# Fitting a nanobody to a LAGLIDADG homing endonuclease

Our target is a bacterial protein containing a LAGLIDADG homing endonuclease domain, from a family known for cutting DNA at long recognition sequences. The site is a stretch of helical surface with an adjoining loop, where hydrophobic side chains lie among charged and polar ones.

Here is the target: MNGYNTPALKRDLANYFSGYVDGEGCFSVSFSKRPKLLVGWEVKPSFCVGQNYDRREVLDLMMSYFGCGHIRRDWGDRTLKYEVRKLDDLLKKVIPHFIEFPLKSAKQKDFLRFAEICQKISKLEHRKKETLRKIMRDAYTMNGSGKRKRPLETLISSLEKKI

And here is our starting binder, a nanobody of 118 residues: EVQLVESGGGLVQPGGSLTLSCAASGSGVKVENAAWYRQAPGKKRELVAGIYGSSLILYADSVKGRFTISRDNAKNSVYLQMNSLRAEDTAVYYCAVLVDDGIGTRHWGQGTLVTVSS

Folding the sequences together gives this model.
């Protein structure tokens, strides 16, 4: 039985994790082609924190703290990734944390855009062409550098052709 | 310097209504990312309602359907309409604003007391 789970201890961890995510975390919204969907695209929000293999302990603590997500191995860059992609977990567990304990870097603006998009998805706005177009434009402003598979205009053109 | 001035607190009977106001002033301050928090005696400060960016609005479960947050950018003000008030809503209510200074500094008002008498 865990006898040390006090409010003060949780607040200390909460501040520590917000600082950690300022350095090592990412909020992203990606799009996958799904021709059988009416709008032709799946919207995939993700909260992710990467770490070297020998530093798994922080990711384990973070997963326990949020109470959701999973840790996977990324063979491409030889890291571990703590990732949360389930919309309900993002809305009920991840987003509330960063509202209360905000990031102190430019990532705070990315987080707010991410949170807004997650809420729009929960309202099914990703299933309508007009509102999905806005989601796509908003997502493409995130993370600056944009290692996107496709230019935004490819997505927008696809929506206009899916009548 | 950032200043947040809350008003509208007071004593009200259960089932009553109050409107809280928060006017922000100071160089470069906007209420783009603003929230109301509350703290009852012996309890932690908790988020009541927040309005962030263009369309993100969040409510605590305990106030959904009873409280409405709104923002007037022209007056640089944020409001909390509180309806169907209950004794458990008794608290000091604080306005908070995230200043767009590139690092997300949060500023707090001094608070306004809301007392809902049984």
């Amino acid at each position: 039985m865990n006898g040390y789970n006090t409010p003060a201890l949780k607040r200390d961890l909460a501040n520590y994790f917000s600082g950690y995510v300022d350095g090592e975390g990412c909020f992203s919204v990606s799009f996958s082609k799904r021709p059988k969907l009416l709008v032709g695209w799946e919207v995939k929000p993700s909260f992710c924190v990467g770490q070297n293999y020998d530093r798994r302990e922080v990711l384990d603590l973070m997963m326990s703290y949020f109470g959701c997500g999973h840790i996977r191995r990324d063979w491409g860059d030889r890291t571990l990734k703590y990732e949360v992609r389930k919309l309900d977990d993002l809305l009920k567990k991840v987003i509330p944390h960063f509202i209360e304990f905000p990031l102190k870097s430019a990532k705070q603006k990315d987080f707010l855009r991410f949170a807004e998009i997650c809420q729009k998805i929960s309202k099914l706005e990703h299933r309508k062409k007009e509102t999905l177009r806005k989601i796509m434009r908003d997502a493409y402003t995130m993370n600056g550098s944009g290692k996107r598979k496709r230019p935004l205009e490819t997505l927008i053109s696809s929506l206009e052709k899916k009548i | 310097e950032v200043q947040l001035v809350e008003s509208g607190g007071g004593l009200v009977q259960p089932g009553g209504s109050l409107t809280l106001s928060c006017a922000a002033s100071g160089s470069g301050v906007k209420v783009e990312n603003a929230a109301w928090y509350r703290q009852a005696p012996g309890k932690k400060r908790e988020l009541v309602a927040g309005i962030y960016g263009s369309s993100l609005i969040l409510y605590a479960d305990s106030v959904k359907g009873r409280f409405t947050i709104s923002r007037d950018n022209a007056k640089n003000s944020v409001y909390l309409q509180m309806n169907s008030l209950r004794a458990e809503d008794t608290a000091v209510y604080y306005c908070a604003v995230l200043v767009d200074d590139g690092i997300g500094t949060r500023h707090w008002g001094q608070g306004t007391l809301v007392t809902v008498s049984s």

Numbering is sequential along each chain and follows no antibody scheme. All structures and outcomes are computed rather than measured, and each effect comes from comparing predicted interfaces.

At the start, the binder's CDR2 lies against target Ile99 and the helix running through Leu112, Glu116 and Gln119. CDR3 reaches the target loop around Pro102 and Lys104. Each round makes one substitution in the best design so far.

## Round 1: L56H

The L56H variant is expected to bind far more weakly than the starting design. Leu56, in the binder's CDR2, rests against target Ala115, Glu116 and Gln119. With histidine there, the prediction settles on no reliable binding pose. We can infer that a flat, polar ring is a poor replacement for leucine on this helix, and we keep the start.

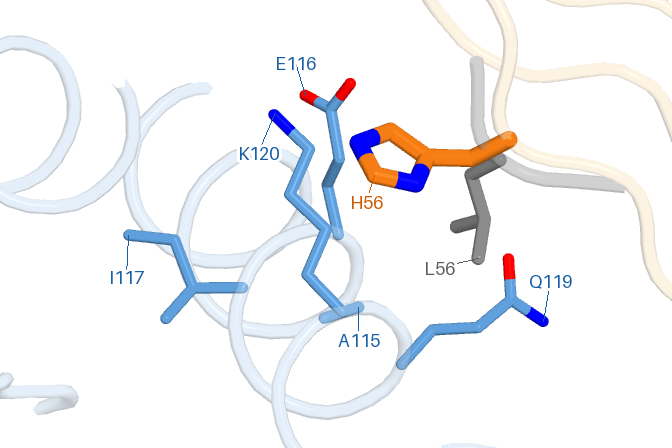
L56H laid onto the earlier design's pose, with the old side chain gray, the new one orange, and target Ala115, Glu116 and Gln119 among the residues in blue. Only one of the repeated predictions is pictured each time, with dashes for its possible hydrogen bonds; some don't hold up in repeat predictions, and the text doesn't count them.

## Round 2: S55T

Under S55T, predicted affinity moves downward. Ser55 of CDR2 hydrogen-bonds through its backbone to target Glu116, whereas the threonine variant cannot be placed with confidence. Threonine keeps the hydroxyl but adds a methyl group near the backbone, which may crowd this part of the loop. Serine stays.

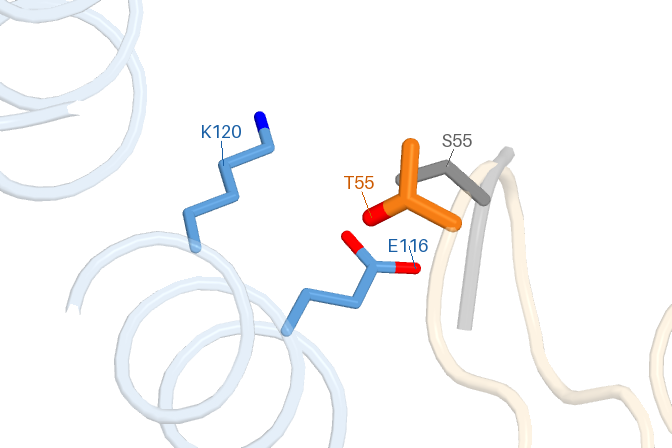
S55T beside target Glu116 and Lys120.

## Round 3: R106V

The computed verdict on R106V is strongly affinity-reducing. Arg106, in CDR3, hydrogen-bonds to the backbone of target Ile99 and leans on Pro102. Valine leaves the pose uncertain. Its short side chain cannot donate a hydrogen bond, so it plausibly removes an anchor, and we set it aside.

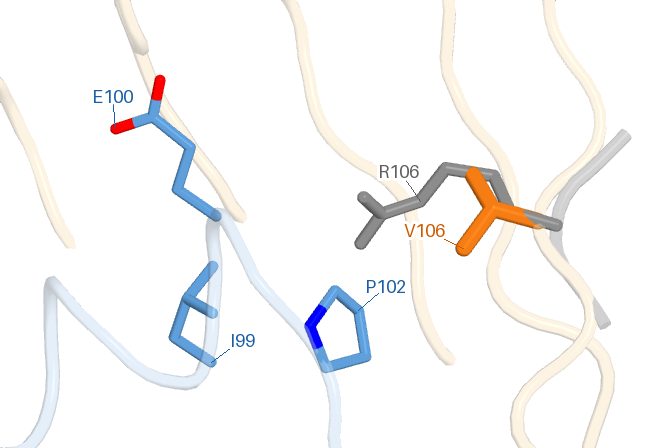
R106V with target Ile99, Glu100 and Pro102.

## Round 4: N33L

Modelled engagement of the target wanes sharply with N33L. Asn33, in CDR1, only grazes target Leu112, yet the leucine variant has no dependable pose. So faint a contact does not explain so large a loss. Asparagine might support the binder's own loops, and it remains in place.

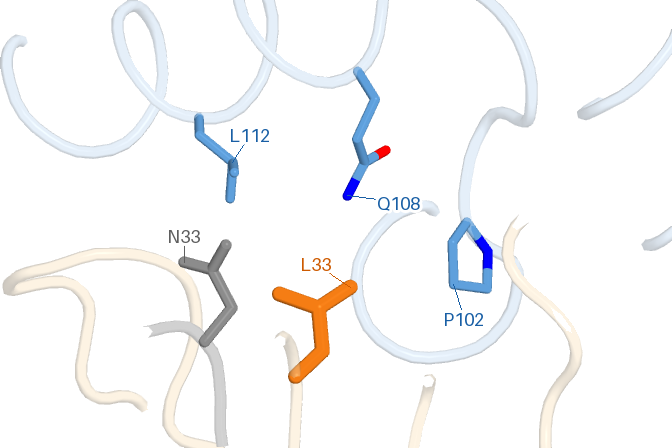
N33L near target Pro102, Gln108 and Leu112.

## Round 5: R106N

The R106N variant is one to drop, since it is predicted to bind far worse. Binder Arg106 reaches the target's Ile99 backbone and Pro102, but with asparagine no convincing complex emerges. Asparagine can donate hydrogen bonds, so polarity alone seems insufficient, and length probably matters too.

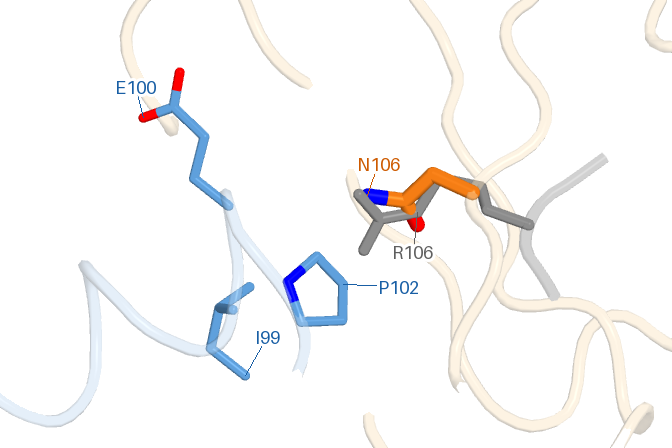
R106N with target Ile99, Glu100 and Pro102.

## Round 6: L56I

The prediction marks L56I as greatly lowering affinity. Binder Leu56 fits against target Ala115, Glu116 and Gln119, while its isomer leaves the binder's placement unresolved. Isoleucine is similarly hydrophobic but branches closer to the backbone, which suggests that shape matters here. The start is still the best design so far.

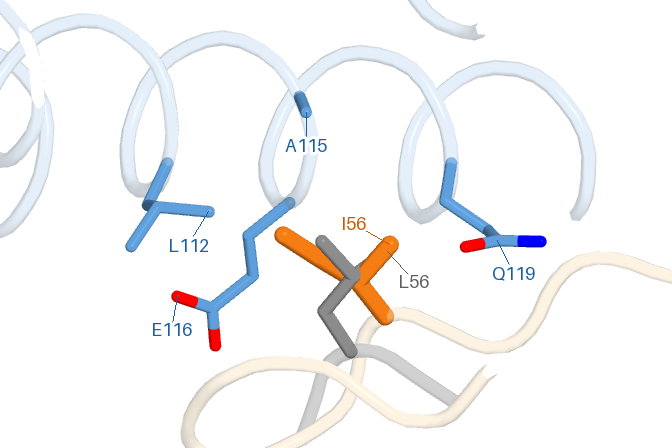
L56I against target Leu112, Ala115, Glu116 and Gln119.

## Round 7: G104I

The G104I variant is expected to bind far more strongly than the best design so far. Gly104 of CDR3 hardly meets target Lys104. Isoleucine packs against both Lys104 and Gln108 of the target, and its backbone hydrogen-bonds to that lysine, including a link from main chain to main chain.

A branched side chain probably helps by covering surface and by restraining a loop that glycine leaves flexible. The gain comes even though binder Asp100 loses its salt bridge to target Lys109. We carry G104I forward.

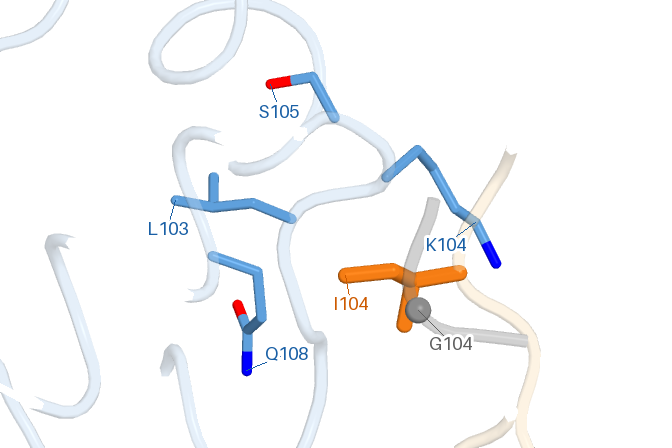
G104I beside target Leu103, Lys104, Ser105 and Gln108.

## Round 8: L58I

Under L58I, computed affinity stays about where it is. Either side chain at this CDR2 position sits against target Ile99. The same exchange that is so costly at binder position 56 is tolerated here, perhaps because this contact depends less on exact shape. With nothing gained, we retain Leu58.

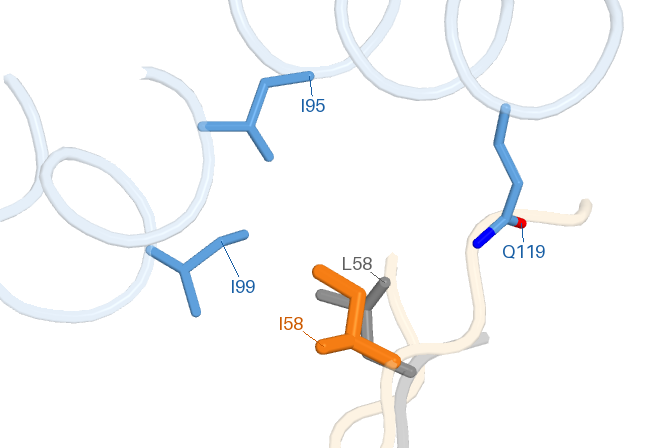
L58I near target Ile95, Ile99 and Gln119.

## Round 9: S55Y

For S55Y, the prediction is a large reduction in affinity. In the best design so far, binder Ser55 hydrogen-bonds to target Glu116 through both backbone and side chain. Tyrosine merely lies against that glutamate, and neighbouring binder Ser54 loses its own bond to it. Taken with the threonine result, this suggests that the position needs a small residue, so we keep serine.

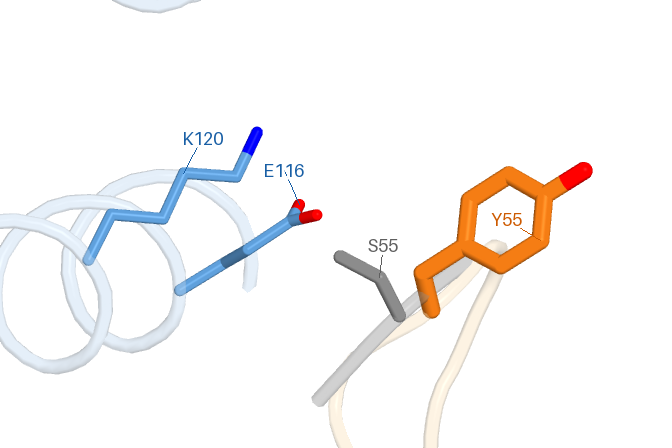
S55Y beside target Glu116 and Lys120.

## Round 10: R106V

Predicted engagement wanes when R106V is made on the design carrying G104I. This time we have a pose to inspect. Valine still touches target Pro102, but gives up arginine's hydrogen bonds to the backbone of target Ile99 and Glu100, the likely cause of the decline.

Elsewhere, binder Ile104 loses a backbone hydrogen bond to target Lys104, while binder Asp100 regains its salt bridge with target Lys109. That bridge evidently does not compensate, and Arg106 stays.

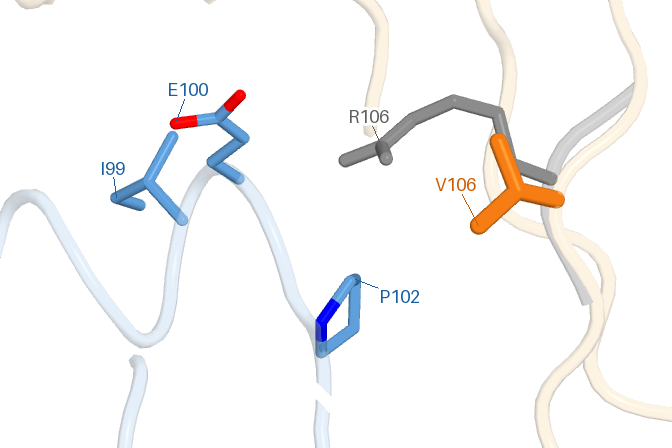
R106V facing target Ile99, Glu100 and Pro102.

## Round 11: I103E

We drop the I103E variant, which is modelled as binding worse. Ile103 of CDR3 rests on target Lys104, whereas glutamate scarcely reaches it, and binder Arg106 also slips off target Pro102. You might expect glutamate to pair with lysine, but no salt bridge appears. This lysine seems more useful as a packing surface, presumably through its hydrocarbon stem.

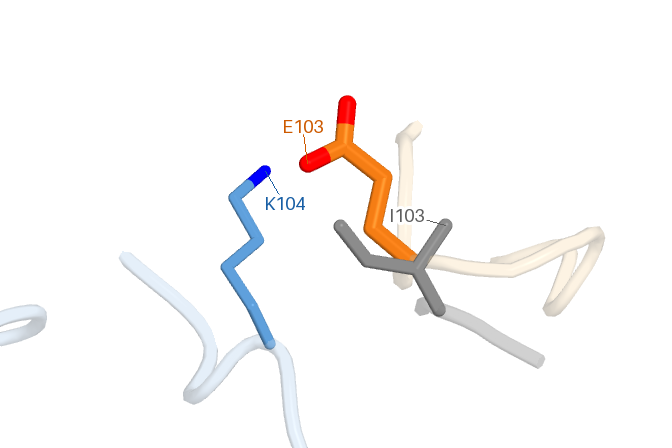
I103E next to target Lys104.

## Round 12: S54E

The prediction marks S54E as affinity-enhancing. Ser54 of CDR2 hydrogen-bonds to target Glu116. The longer, negatively charged glutamate trades that bond for salt bridges with target Arg113 and Lys134. It also comes close to the like charges of target Glu116 and Asp138, but attraction apparently outweighs repulsion. The best design so far becomes G104I+S54E.

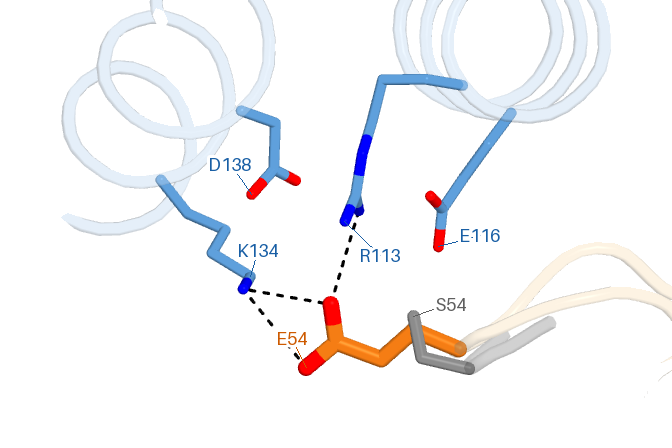
S54E among target Arg113, Glu116, Lys134 and Asp138.

## Round 13: Y52T

The Y52T variant is expected to bind far more weakly than the best design so far. Tyr52 of CDR2 spans target Ile99 and Leu112, and threonine reaches only Leu112.

The change spreads. Binder Glu54 loses its salt bridge to target Arg113, though it also moves clear of Asp138. At target Glu100, binder Tyr37 shifts its hydrogen bond to the backbone, and binder Leu47 gains packing and a hydrogen bond. The aromatic ring may both cover the hydrophobic patch and set how the binder sits, and we retain it.

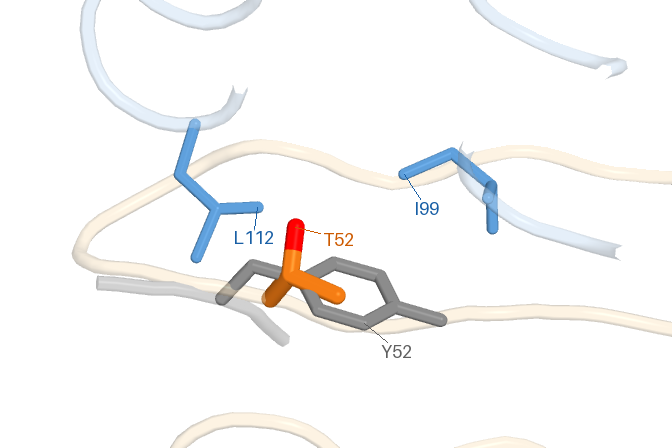
Y52T over target Ile99 and Leu112.

## Round 14: L56Q

Under L56Q, predicted affinity falls steeply. Where binder Leu56 nestles against target Ala115, Glu116 and Gln119, glutamine yields no trustworthy arrangement of the complex. Histidine, isoleucine and glutamine together suggest that this spot needs both leucine's shape and its nonpolar character. Leucine stays.

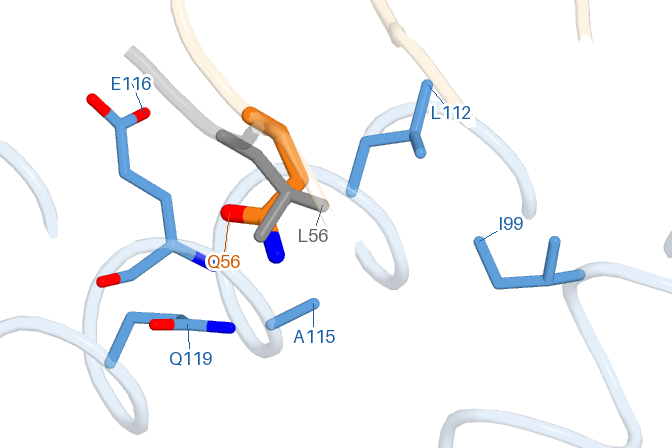
L56Q with target Ile99, Leu112, Ala115, Glu116 and Gln119.

## Round 15: R106K

The computed verdict on R106K is roughly affinity-neutral. Lysine preserves the contact with target Pro102 and the hydrogen bond to the Glu100 backbone. The bond to target Ile99 goes, as does a backbone bond from binder Ile104 to target Lys104. A long, positively charged donor appears to supply what valine and asparagine cannot. Without an improvement, we continue with arginine.

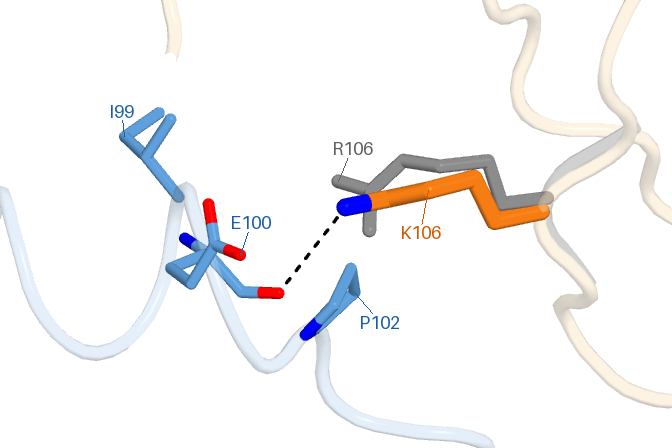
R106K with target Ile99, Glu100 and Pro102.

## Round 16: G53L

Modelled engagement of the target intensifies with G53L. Gly53 of CDR2 makes no consistent contact, while leucine lies across target Leu112, Arg113 and Glu116. Binder Glu54 also gains a backbone hydrogen bond to target Glu116.

In exchange, binder Tyr37 loses its hydrogen bond to target Glu100, and binder Ile104 loses a backbone bond to target Lys104, though their main chains stay linked. Filling unused space along the helix seems worth that price, and we keep G53L.

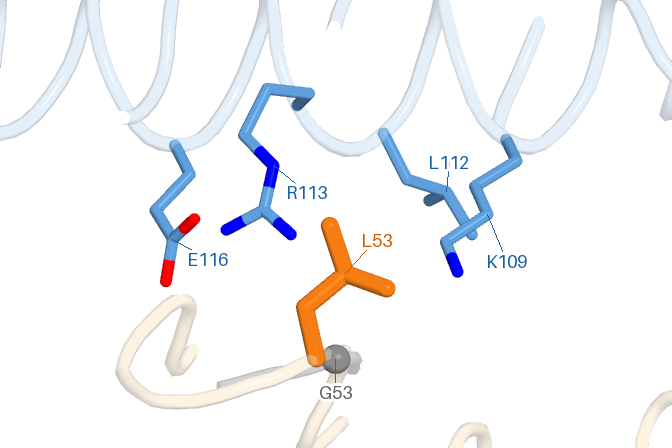
G53L against target Lys109, Leu112, Arg113 and Glu116.

## The design with G53L+S54E+G104I

The best design overall carries G53L+S54E+G104I. It is predicted to bind far better than the start, and its interface is modelled with confidence.

Here is its sequence: EVQLVESGGGLVQPGGSLTLSCAASGSGVKVENAAWYRQAPGKKRELVAGIYLESLILYADSVKGRFTISRDNAKNSVYLQMNSLRAEDTAVYYCAVLVDDGIITRHWGQGTLVTVSS

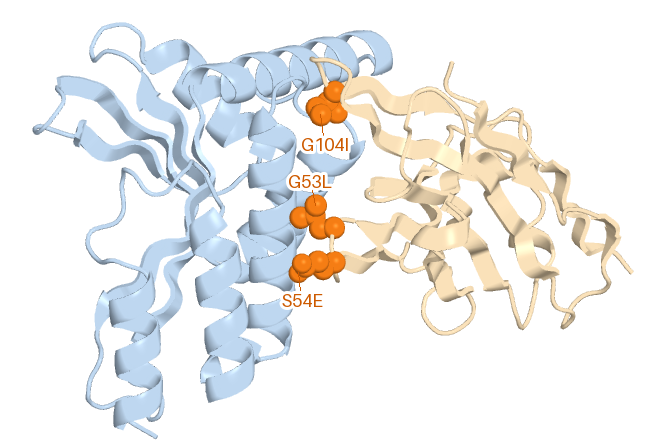
The whole final complex, with the target pale blue, the binder pale orange and the side chains of G53L+S54E+G104I as orange spheres.

## What this target wants from a binder

Along the target's helices, the predictions favor a closely fitted, largely hydrophobic CDR2. That means an aromatic Tyr52 across target Ile99 and Leu112, Leu53 beside it, and specifically leucine at binder position 56. Position 58 accepts leucine or isoleucine. Among these binder residues, a small Ser55 hydrogen-bonds to target Glu116, and an acidic Glu54 reaches target Arg113 and Lys134.

At the target's loop, they favor hydrophobic side chains at binder positions 103 and 104, near target Lys104. Binder position 106 does best with a long, positive donor, arginine or lysine, that can reach the target backbone around Glu100.

They disfavor the polar or beta-branched replacements tried at binder position 56, added bulk at 55, threonine at 52, short side chains at 106, glutamate at 103 and leucine at 33. Throughout, the predictions favor side chains that fit the surface, sometimes even at the cost of a hydrogen bond or salt bridge elsewhere.